The target is LexA, the bacterial repressor that controls the SOS response to DNA damage. The chain used here may be one domain of it.

Target sequence: MGYYDSVYSEELPHRAISLYMYLKERTDKKGQCFPAMSTIAEELNLSRRTIQRAVADLEKAGFIKTEQRFRRKGGKSSLLYTILK

The binder is a nanobody of 117 residues, numbered sequentially along the chain shown rather than by an antibody scheme.

Starting design: QVQLQESGGGLVQPGGSLRLSCAASGSTISGNVVGWYRQAPGKQREPVAISYNRDTAAYAEPVKGRFTISRDNAQNKVYLQMNSLKPEDTAVYYCWLLLRRTEAESWGQGTQVTVSS

Folding the sequences together gives this model.
């Protein structure tokens, strides 16, 4: 009975379900991953806007948390995604 | 309008195999996200396998290692190879397509898979 039951009970849009499954495949033992937004858009075959909306859907429903990362030189890097459920 | 038609379902014994096919029309599968969902009696529809493109797919944990999604862009078809089937895999299986540009979703009518001794 699938580890995704809680995701479906929240009635999330399928863009969000697609992103969640992608992130779960790429997380480490801490439930974390940091794919670049351009990488996610390319690999999921979805626009950046759609991915951003999916991230917001998952954060609002409490399935993920995002944190901004920074390069050693101080510029912004990709987001850190943490699976919470 | 995008239309999806599944085939290949049926009755199979535990440990058996089936291959589901989904024929798409009205849009290409190339450049779009496609996948398979299933719904068992009394349960919510759940994703089984999603193919984001030719090279990238994700699987629900209960089916990893047993199910494989694939594409045939030339014939505009999506497949689900199901091996080592279990009674828990019994469900109606739906082909699904998400258009990249619009987020519009299309669903097939479903094909019944029954795994029973």
């Amino acid at each position: 009975m699938g580890y995704y039951d809680s995701v479906y009970s929240e009635e999330l849009p399928h863009r969000a379900i697609s992103l969640y499954m992608y992130l779960k495949e790429r997380t480490d033992k801490k439930g974390q991953c940091f794919p670049a937004m351009s990488t996610i858009a390319e690999e999921l075959n979805l626009s950046r806007r759609t991915i951003q909306r999916a991230v917001a859907d998952l954060e609002k429903a409490g399935f993920i948390k995002t944190e901004q990362r920074f390069r050693r030189k101080g510029g912004k890097s990709s987001l850190l995604y943490t699976i919470l459920k | 309008q995008v239309q999806l038609q599944e085939s290949g379902g049926g009755l199979v014994q535990p440990g058996g195999s089936l291959r589901l096919s989904c024929a798409a029309s009205g849009s290409t599968i190339s450049g779009n996200v496609v996948g398979w969902y299933r719904q068992a009696p009394g349960k919510q529809r759940e994703p089984v396998a999603i193919s984001y493109n030719r090279d990238t797919a994700a699987y629900a944990e209960p089916v990893k290692g047993r199910f494989t999604i694939s594409r045939d862009n030339a014939q505009n078809k999506v497949y689900l190879q199901m091996n080592s089937l279990k009674p828990e895999d019994t469900a109606v299986y739906y082909c699904w397509l998400l258009l990249r540009r619009t987020e519009a979703e299309s669903w097939g009518q479903g094909t019944q898979v029954t795994v029973s001794s």

In the starting model, the nanobody lies against target helices and the loop at N45, L46 and S47. Its CDR1 reaches N45 through the backbone of G31. In CDR2, Y52 lies over S18 and L44, while A58 rests on M21 and E25. In CDR3, E103 pairs with R15 and E105 hydrogen-bonds to H14. The framework takes part too: P47 covers Y8, I17 and M21, and K64 forms a salt bridge with E25. All structures and outcomes below are computed by a prediction model, not measured, and real binding may differ.

Each mutant is built on the running best, which at first is the starting design.

## Mutant 1: Y59I + E105S

Q: Y59, in CDR2, changes from an aromatic to an aliphatic side chain, while E105, in CDR3, gives up its negative charge for a small hydroxyl. How does the double mutant compare with the starting design?

A: Y59I + E105S is predicted to be damaging, so the starting design remains the running best. Before the change, the backbone of Y59 hydrogen-bonds to the target's E25, and the E105 side chain hydrogen-bonds to H14 and packs against it. The mutant is not placed reliably enough to read new contacts. Serine is shorter than glutamate and uncharged, so a weaker hold on H14 may contribute, but the pair does not show which mutation matters.

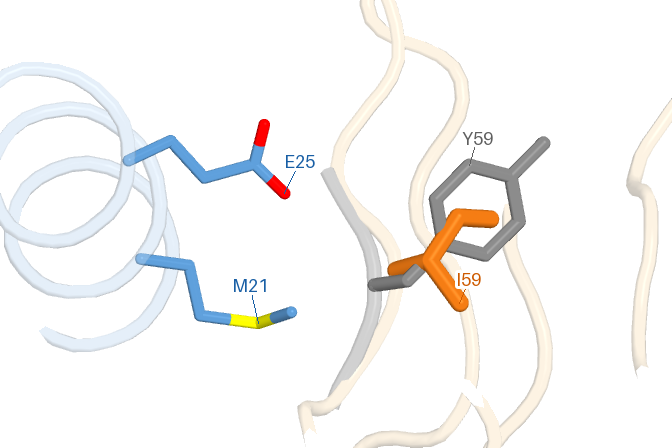
Close-up of Y59I, with the old side chain gray, the new one orange, and target residues M21 and E25 blue. Here and below, any dashes link polar atoms that lie close in one sampled model; the text goes by what most predictions agree on, which may be fewer bonds.

## Mutant 2: A58P

Q: A58 is a small CDR2 residue. What happens when proline, which is bulkier and has a rigid ring, takes its place?

A: A58P is predicted to be damaging, and the running best is unchanged. A58 packs against the target's M21 and E25, a place where a small side chain fits. With proline, the model gives no dependable arrangement, so the lost contacts cannot be listed. Proline's extra bulk and rigidity are a likely reason, though an inferred one.

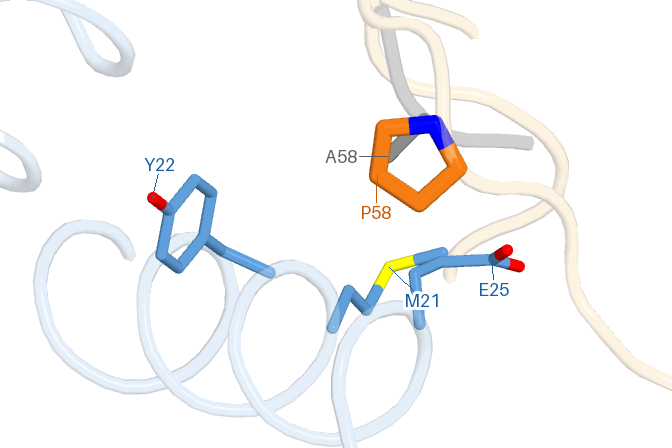
Close-up of A58P, with target residues M21, Y22 and E25.

## Mutant 3: Y52F

Q: Y52 sits in CDR2. Phenylalanine keeps the aromatic ring but drops the hydroxyl. Does the hydroxyl matter?

A: Y52F is predicted to be tolerated: it ranks about level with the starting design, which stays the running best. The tyrosine side chain hydrogen-bonds to the backbone of S18 and Y22 and packs on S18 and L44. F52 keeps the packing but loses those side-chain hydrogen bonds, while its backbone gains one to N45. Nearby, T56 now packs on E43. The retained ring probably preserves much of what this position offers.

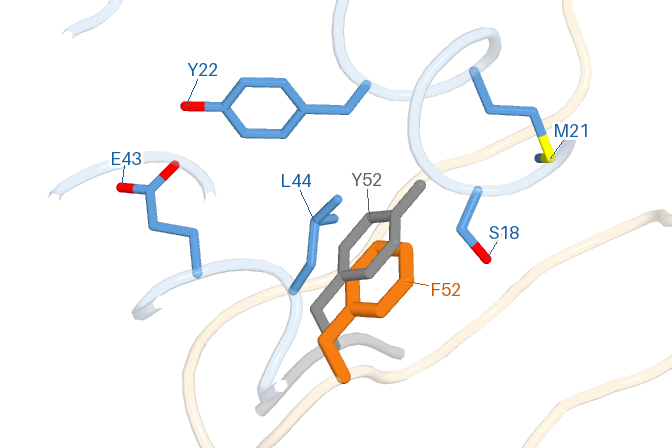
Close-up of Y52F, with target residues S18, M21, Y22, E43 and L44.

## Mutant 4: N32H

Q: N32 lies in CDR1. What does exchanging its amide side chain for the larger imidazole of histidine do?

A: The predicted effect of N32H is neutral; the mutation is tolerated but not carried forward. Asparagine makes only marginal contact with the target's N45, and histidine does no more. Another polar side chain in the same place appears to add nothing the target can use.

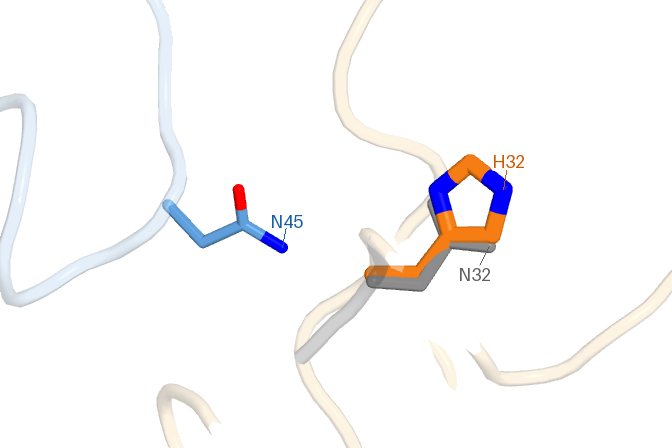
Close-up of N32H, with target residue N45.

## Mutant 5: T28S

Q: T28 is near the start of CDR1. Serine keeps the hydroxyl and removes a methyl group. Is the difference felt?

A: T28S is predicted to be tolerated, with no real change in rank, and the running best stays as it was. Neither threonine nor serine has a lasting contact with the target. A small change away from the contact surface would be expected to have little effect.

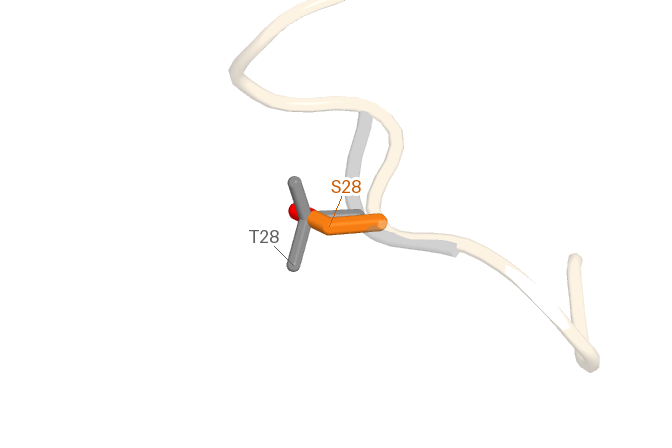
Close-up of T28S, with no target residue close enough to be drawn.

## Mutant 6: N53R

Q: N53, in CDR2, is neutral and polar. Arginine is longer and positively charged, and the target has two glutamates, E42 and E43, in this area. What follows?

A: N53R is predicted to be tolerated, neither better nor worse to any clear degree, so it is not kept. The asparagine side chain hydrogen-bonds to the backbone of E43. Arginine instead hydrogen-bonds to the backbone of E42, forms a salt bridge with that residue and packs on E42 and N45. Opposite charges explain the new salt bridge, but the contacts do not explain why this richer set brings no predicted gain.

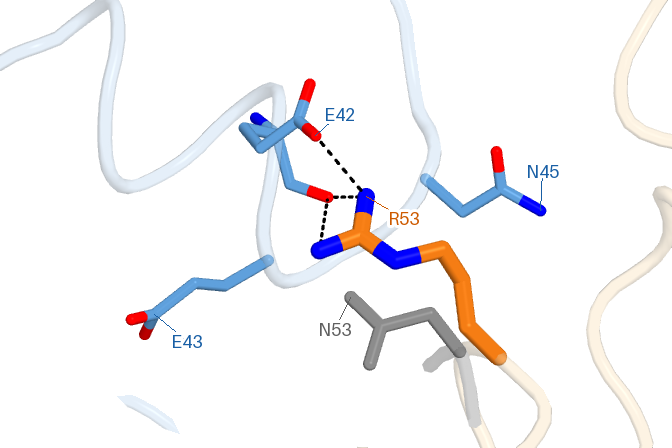
Close-up of N53R, with target residues E42, E43 and N45.

## Mutant 7: G31K + Y52W

Q: In CDR1, G31 gains a long, positively charged side chain; in CDR2, Y52 becomes the larger aromatic tryptophan. Where does the pair land?

A: Together, G31K + Y52W are predicted to be tolerated, and the starting design is still the running best. G31 loses its backbone hydrogen bond to N45, and K31 finds no steady partner. W52 hydrogen-bonds to S18 and packs on S18, Y22 and L44, a broader surface than tyrosine covers. The backbone hydrogen bond from Y59 to E25 disappears. Gains from the larger ring may offset losses elsewhere, but the two mutations are not separated.

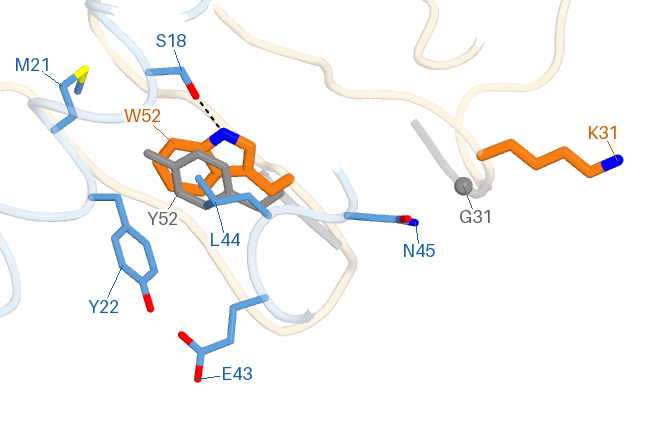
Close-up of Y52W and G31K, with target residues S18, M21, Y22, E43, L44 and N45.

## Mutant 8: Y52N + E105Q

Q: Y52 loses its aromatic ring for a small amide, and E105 keeps nearly its size but loses its charge. Can the interface absorb both?

A: Y52N + E105Q is predicted to be damaging and is set aside. Originally Y52 covers S18 and L44, and E105 holds H14. No trustworthy placement emerges for the mutant, so its contacts remain unknown. Asparagine cannot replace the ring's packing surface, which may be part of the problem, but the loss cannot be divided between the two positions.

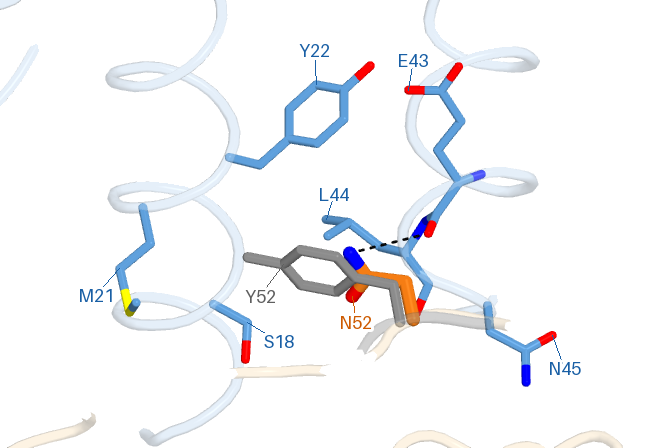
Close-up of Y52N, with target residues S18, M21, Y22, E43, L44 and N45.

## Mutant 9: Y52I + N53F

Q: These CDR2 neighbors become an aliphatic and an aromatic residue. Does greasiness alone suit this surface?

A: The prediction for Y52I + N53F is damaging, leaving the running best in place. Y52 gives up its ring, and N53 gives up the polar side chain that hydrogen-bonds to the backbone of E43. The model does not settle on a reliable pose. Phenylalanine's side chain cannot make that hydrogen bond, a plausible cost, though either mutation could be responsible.

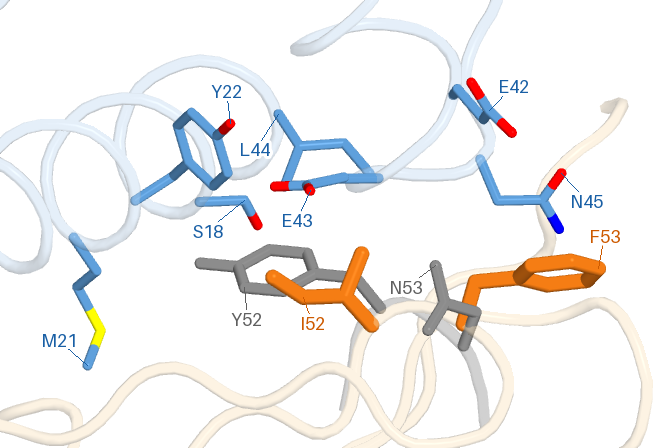
Close-up of Y52I and N53F, with target residues S18, M21, Y22, E42, E43, L44 and N45.

## Mutant 10: A58I + E103L

Q: A58, in CDR2, grows into isoleucine, and E103, in CDR3, exchanges its negative charge for a hydrophobic side chain. What is the result?

A: A58I + E103L is predicted to be damaging, so neither mutation is kept. In the running best, A58 packs on M21 and E25, while E103 forms a salt bridge with R15 and both hydrogen-bonds to and packs on T50. The mutant's own contacts cannot be read with confidence. Leucine has no charge to pair with R15, so that salt bridge must be lost, but the larger residue at 58 may matter as well.

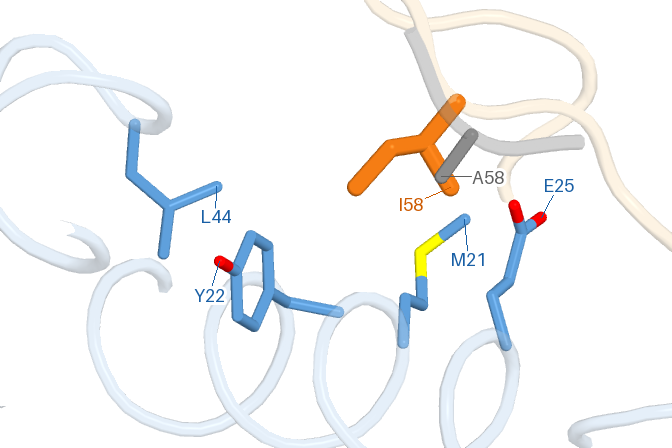
Close-up of A58I, with target residues M21, Y22, E25 and L44.

## Mutant 11: N32G

Q: Position 32 in CDR1 is revisited, this time with glycine, which has no side chain beyond a hydrogen. Does removing the asparagine side chain help or hurt?

A: N32G is predicted to be advantageous and becomes the new running best. Where N32 only grazes N45, the backbone of G32 hydrogen-bonds to it. G31, next door, now has only slight contact with N45, while the R100 side chain gains a hydrogen bond to the backbone of L46. Glycine's small size may let the loop settle closer to the target, something histidine at this position would not offer.

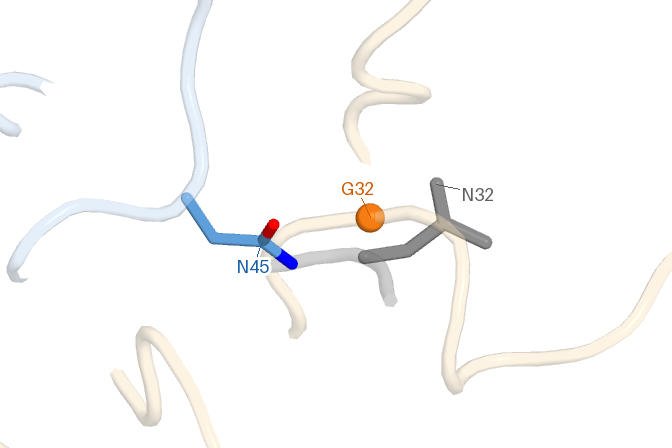
Close-up of N32G, with target residue N45.

## Mutant 12: E105S

Q: With G32 in place, E105S is made on its own. How much rests on this CDR3 glutamate?

A: Even alone, E105S is predicted to be damaging, and the N32G design remains the running best. E105 hydrogen-bonds to H14 and packs on it; S105 has only fleeting contact there. Y37 picks up a hydrogen bond to H14, but R100 loses its hydrogen bond to the backbone of L46. Serine is probably too short to replace glutamate at H14, and the new bond from Y37 does not make up the difference.

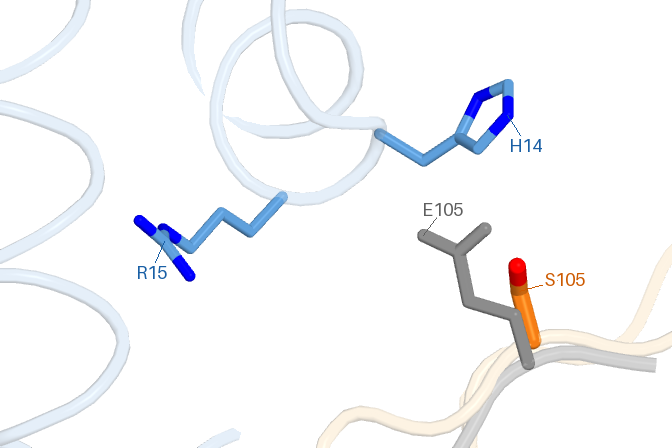
Close-up of E105S, with target residues H14 and R15.

## Mutant 13: G31N + L98W

Q: G31 in CDR1 gains a polar side chain, and L98 in CDR3 becomes a much larger aromatic residue. What does the double mutant do?

A: G31N + L98W is predicted to be damaging, and the running best holds. L98 packs on R15 and L46; W98 packs on L46 and T50, leaving R15. N31 has no steady contact. Y37 gains a hydrogen bond to H14, but G32 loses its backbone hydrogen bond to N45, R100 loses its bond to the backbone of L46, and I50 no longer packs on S18. Tryptophan's size may disturb these neighbors, though this mutant alone cannot exclude a cost from N31.

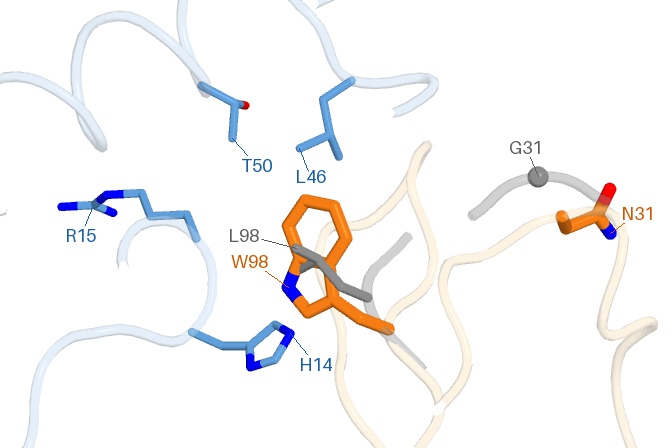
Close-up of L98W and G31N, with target residues H14, R15, L46 and T50.

## Mutant 14: G31N + Y52F

Q: G31N returns, now paired with Y52F, the loss of a hydroxyl in CDR2. How does this combination fare on the N32G background?

A: G31N + Y52F is predicted to be strongly advantageous, and it becomes the running best. N31 itself barely reaches N45, as G31 did. F52 gives up tyrosine's hydrogen bonds to S18 and N45 and its packing on S18, but packs on Y22 and L44. The backbone of S30 gains a hydrogen bond to N45. N53 shifts its side-chain hydrogen bond from the backbone of E43 to that of E42, and joins E43 backbone to backbone. Phenylalanine's nonpolar ring suits Y22 and L44, but the large gain belongs to the pair, and the contacts do not divide it.

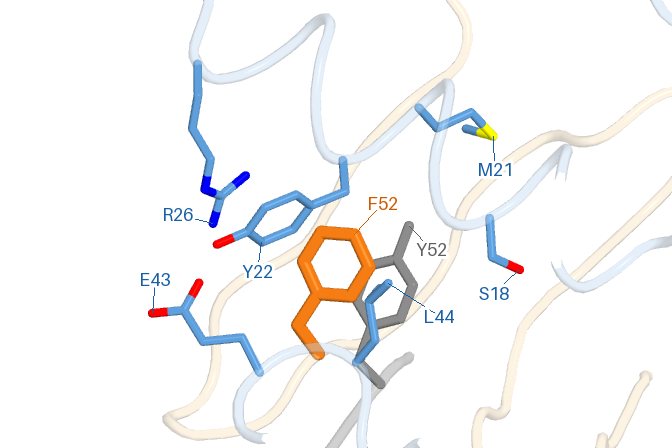
Close-up of Y52F, with target residues S18, M21, Y22, R26, E43 and L44.

## Mutant 15: R101S

Q: R101, in CDR3, is long and positively charged; serine is short and neutral. Is the charge needed?

A: R101S is predicted to be tolerated, ranking about even with the running best, which is kept. Neither side chain has a steady contact with the target. Packing of A60 on Y4 and of E61 on Y3 drops out, a change that the mutation does not obviously explain. With no partner for the arginine's charge, its removal would be expected to cost little.

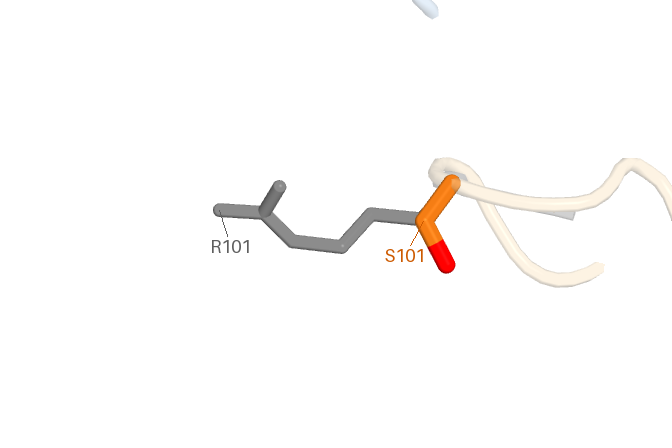
Close-up of R101S, with no target residue close enough to be drawn.

## Mutant 16: V33T + L98W

Q: V33, in CDR1, swaps a methyl group for a hydroxyl, and L98 again becomes tryptophan. What is the combined effect?

A: V33T + L98W is predicted to be strongly damaging, so the running best stands. V33 packs on L46, whereas T33 makes only faint contact with S18 and L44. W98 keeps L46 but loses R15. F52 gains packing on S18 and T56 on E43, yet S30 and G32 both lose their backbone hydrogen bonds to N45, and I50 leaves S18. Threonine's greater polarity fits L46 less well, a possible contribution, but the shares of the two mutations remain unresolved.

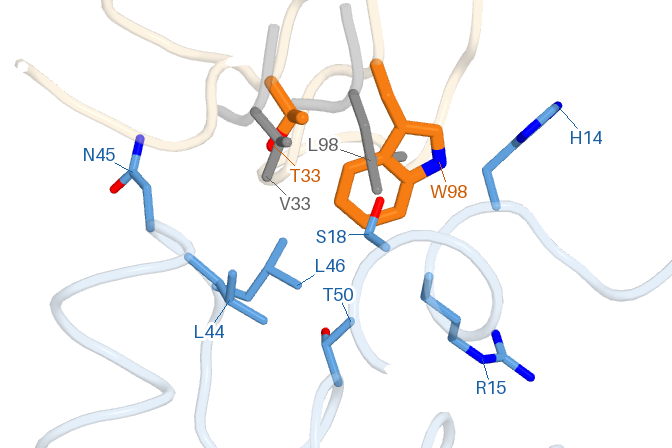
Close-up of L98W and V33T, with target residues H14, R15, S18, L44, N45, L46 and T50.

## The final design

The overall best is the starting design with G31N + N32G + Y52F. It is predicted to be far better than the start, with moderate confidence in its modelled interface.

Final design: QVQLQESGGGLVQPGGSLRLSCAASGSTISNGVVGWYRQAPGKQREPVAISFNRDTAAYAEPVKGRFTISRDNAQNKVYLQMNSLKPEDTAVYYCWLLLRRTEAESWGQGTQVTVSS

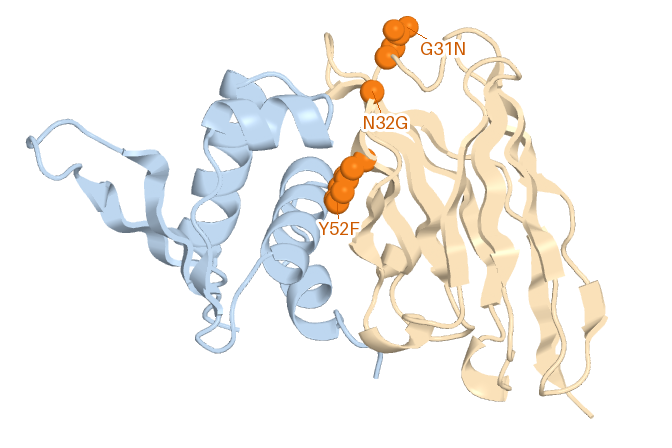
The whole final complex, with the target pale blue, the binder pale orange, and side chains that differ from the start shown as orange spheres.

## What this target wants from a binder

At N45, the predictions favor a CDR1 whose backbone can come close. Glycine at position 32 is advantageous on its own, while histidine is merely tolerated. N31 appears in both a damaging pair and a strongly advantageous one, so its own effect is open.

Over Y22 and L44, they favor an aromatic side chain at position 52. Phenylalanine is tolerated alone, tryptophan is tolerated with G31K, and both pairs that remove the ring are damaging. Beside it, position 53 accepts asparagine or arginine near E42 and E43; phenylalanine is doubtful, having been tried only with Y52I.

At H14, keep glutamate at 105: serine is damaging by itself. E103 is worth keeping for its salt bridge with R15, although its loss is tested only alongside A58I. Position 58, against M21 and E25, favors small alanine; proline is damaging there, and isoleucine is suspect.

Near L46, leucine at 98 and valine at 33 are the safer choices. Tryptophan at 98 appears in two damaging pairs, and N31, its partner in one, also appears in the strongly advantageous pair, which casts more doubt on the tryptophan. Threonine at 33 is never tested alone.

Positions 28 and 101 have no steady contact, and the changes tried there are tolerated. One untested concern is E46, which packs on Y8 but brings its negative charge close to that of D5.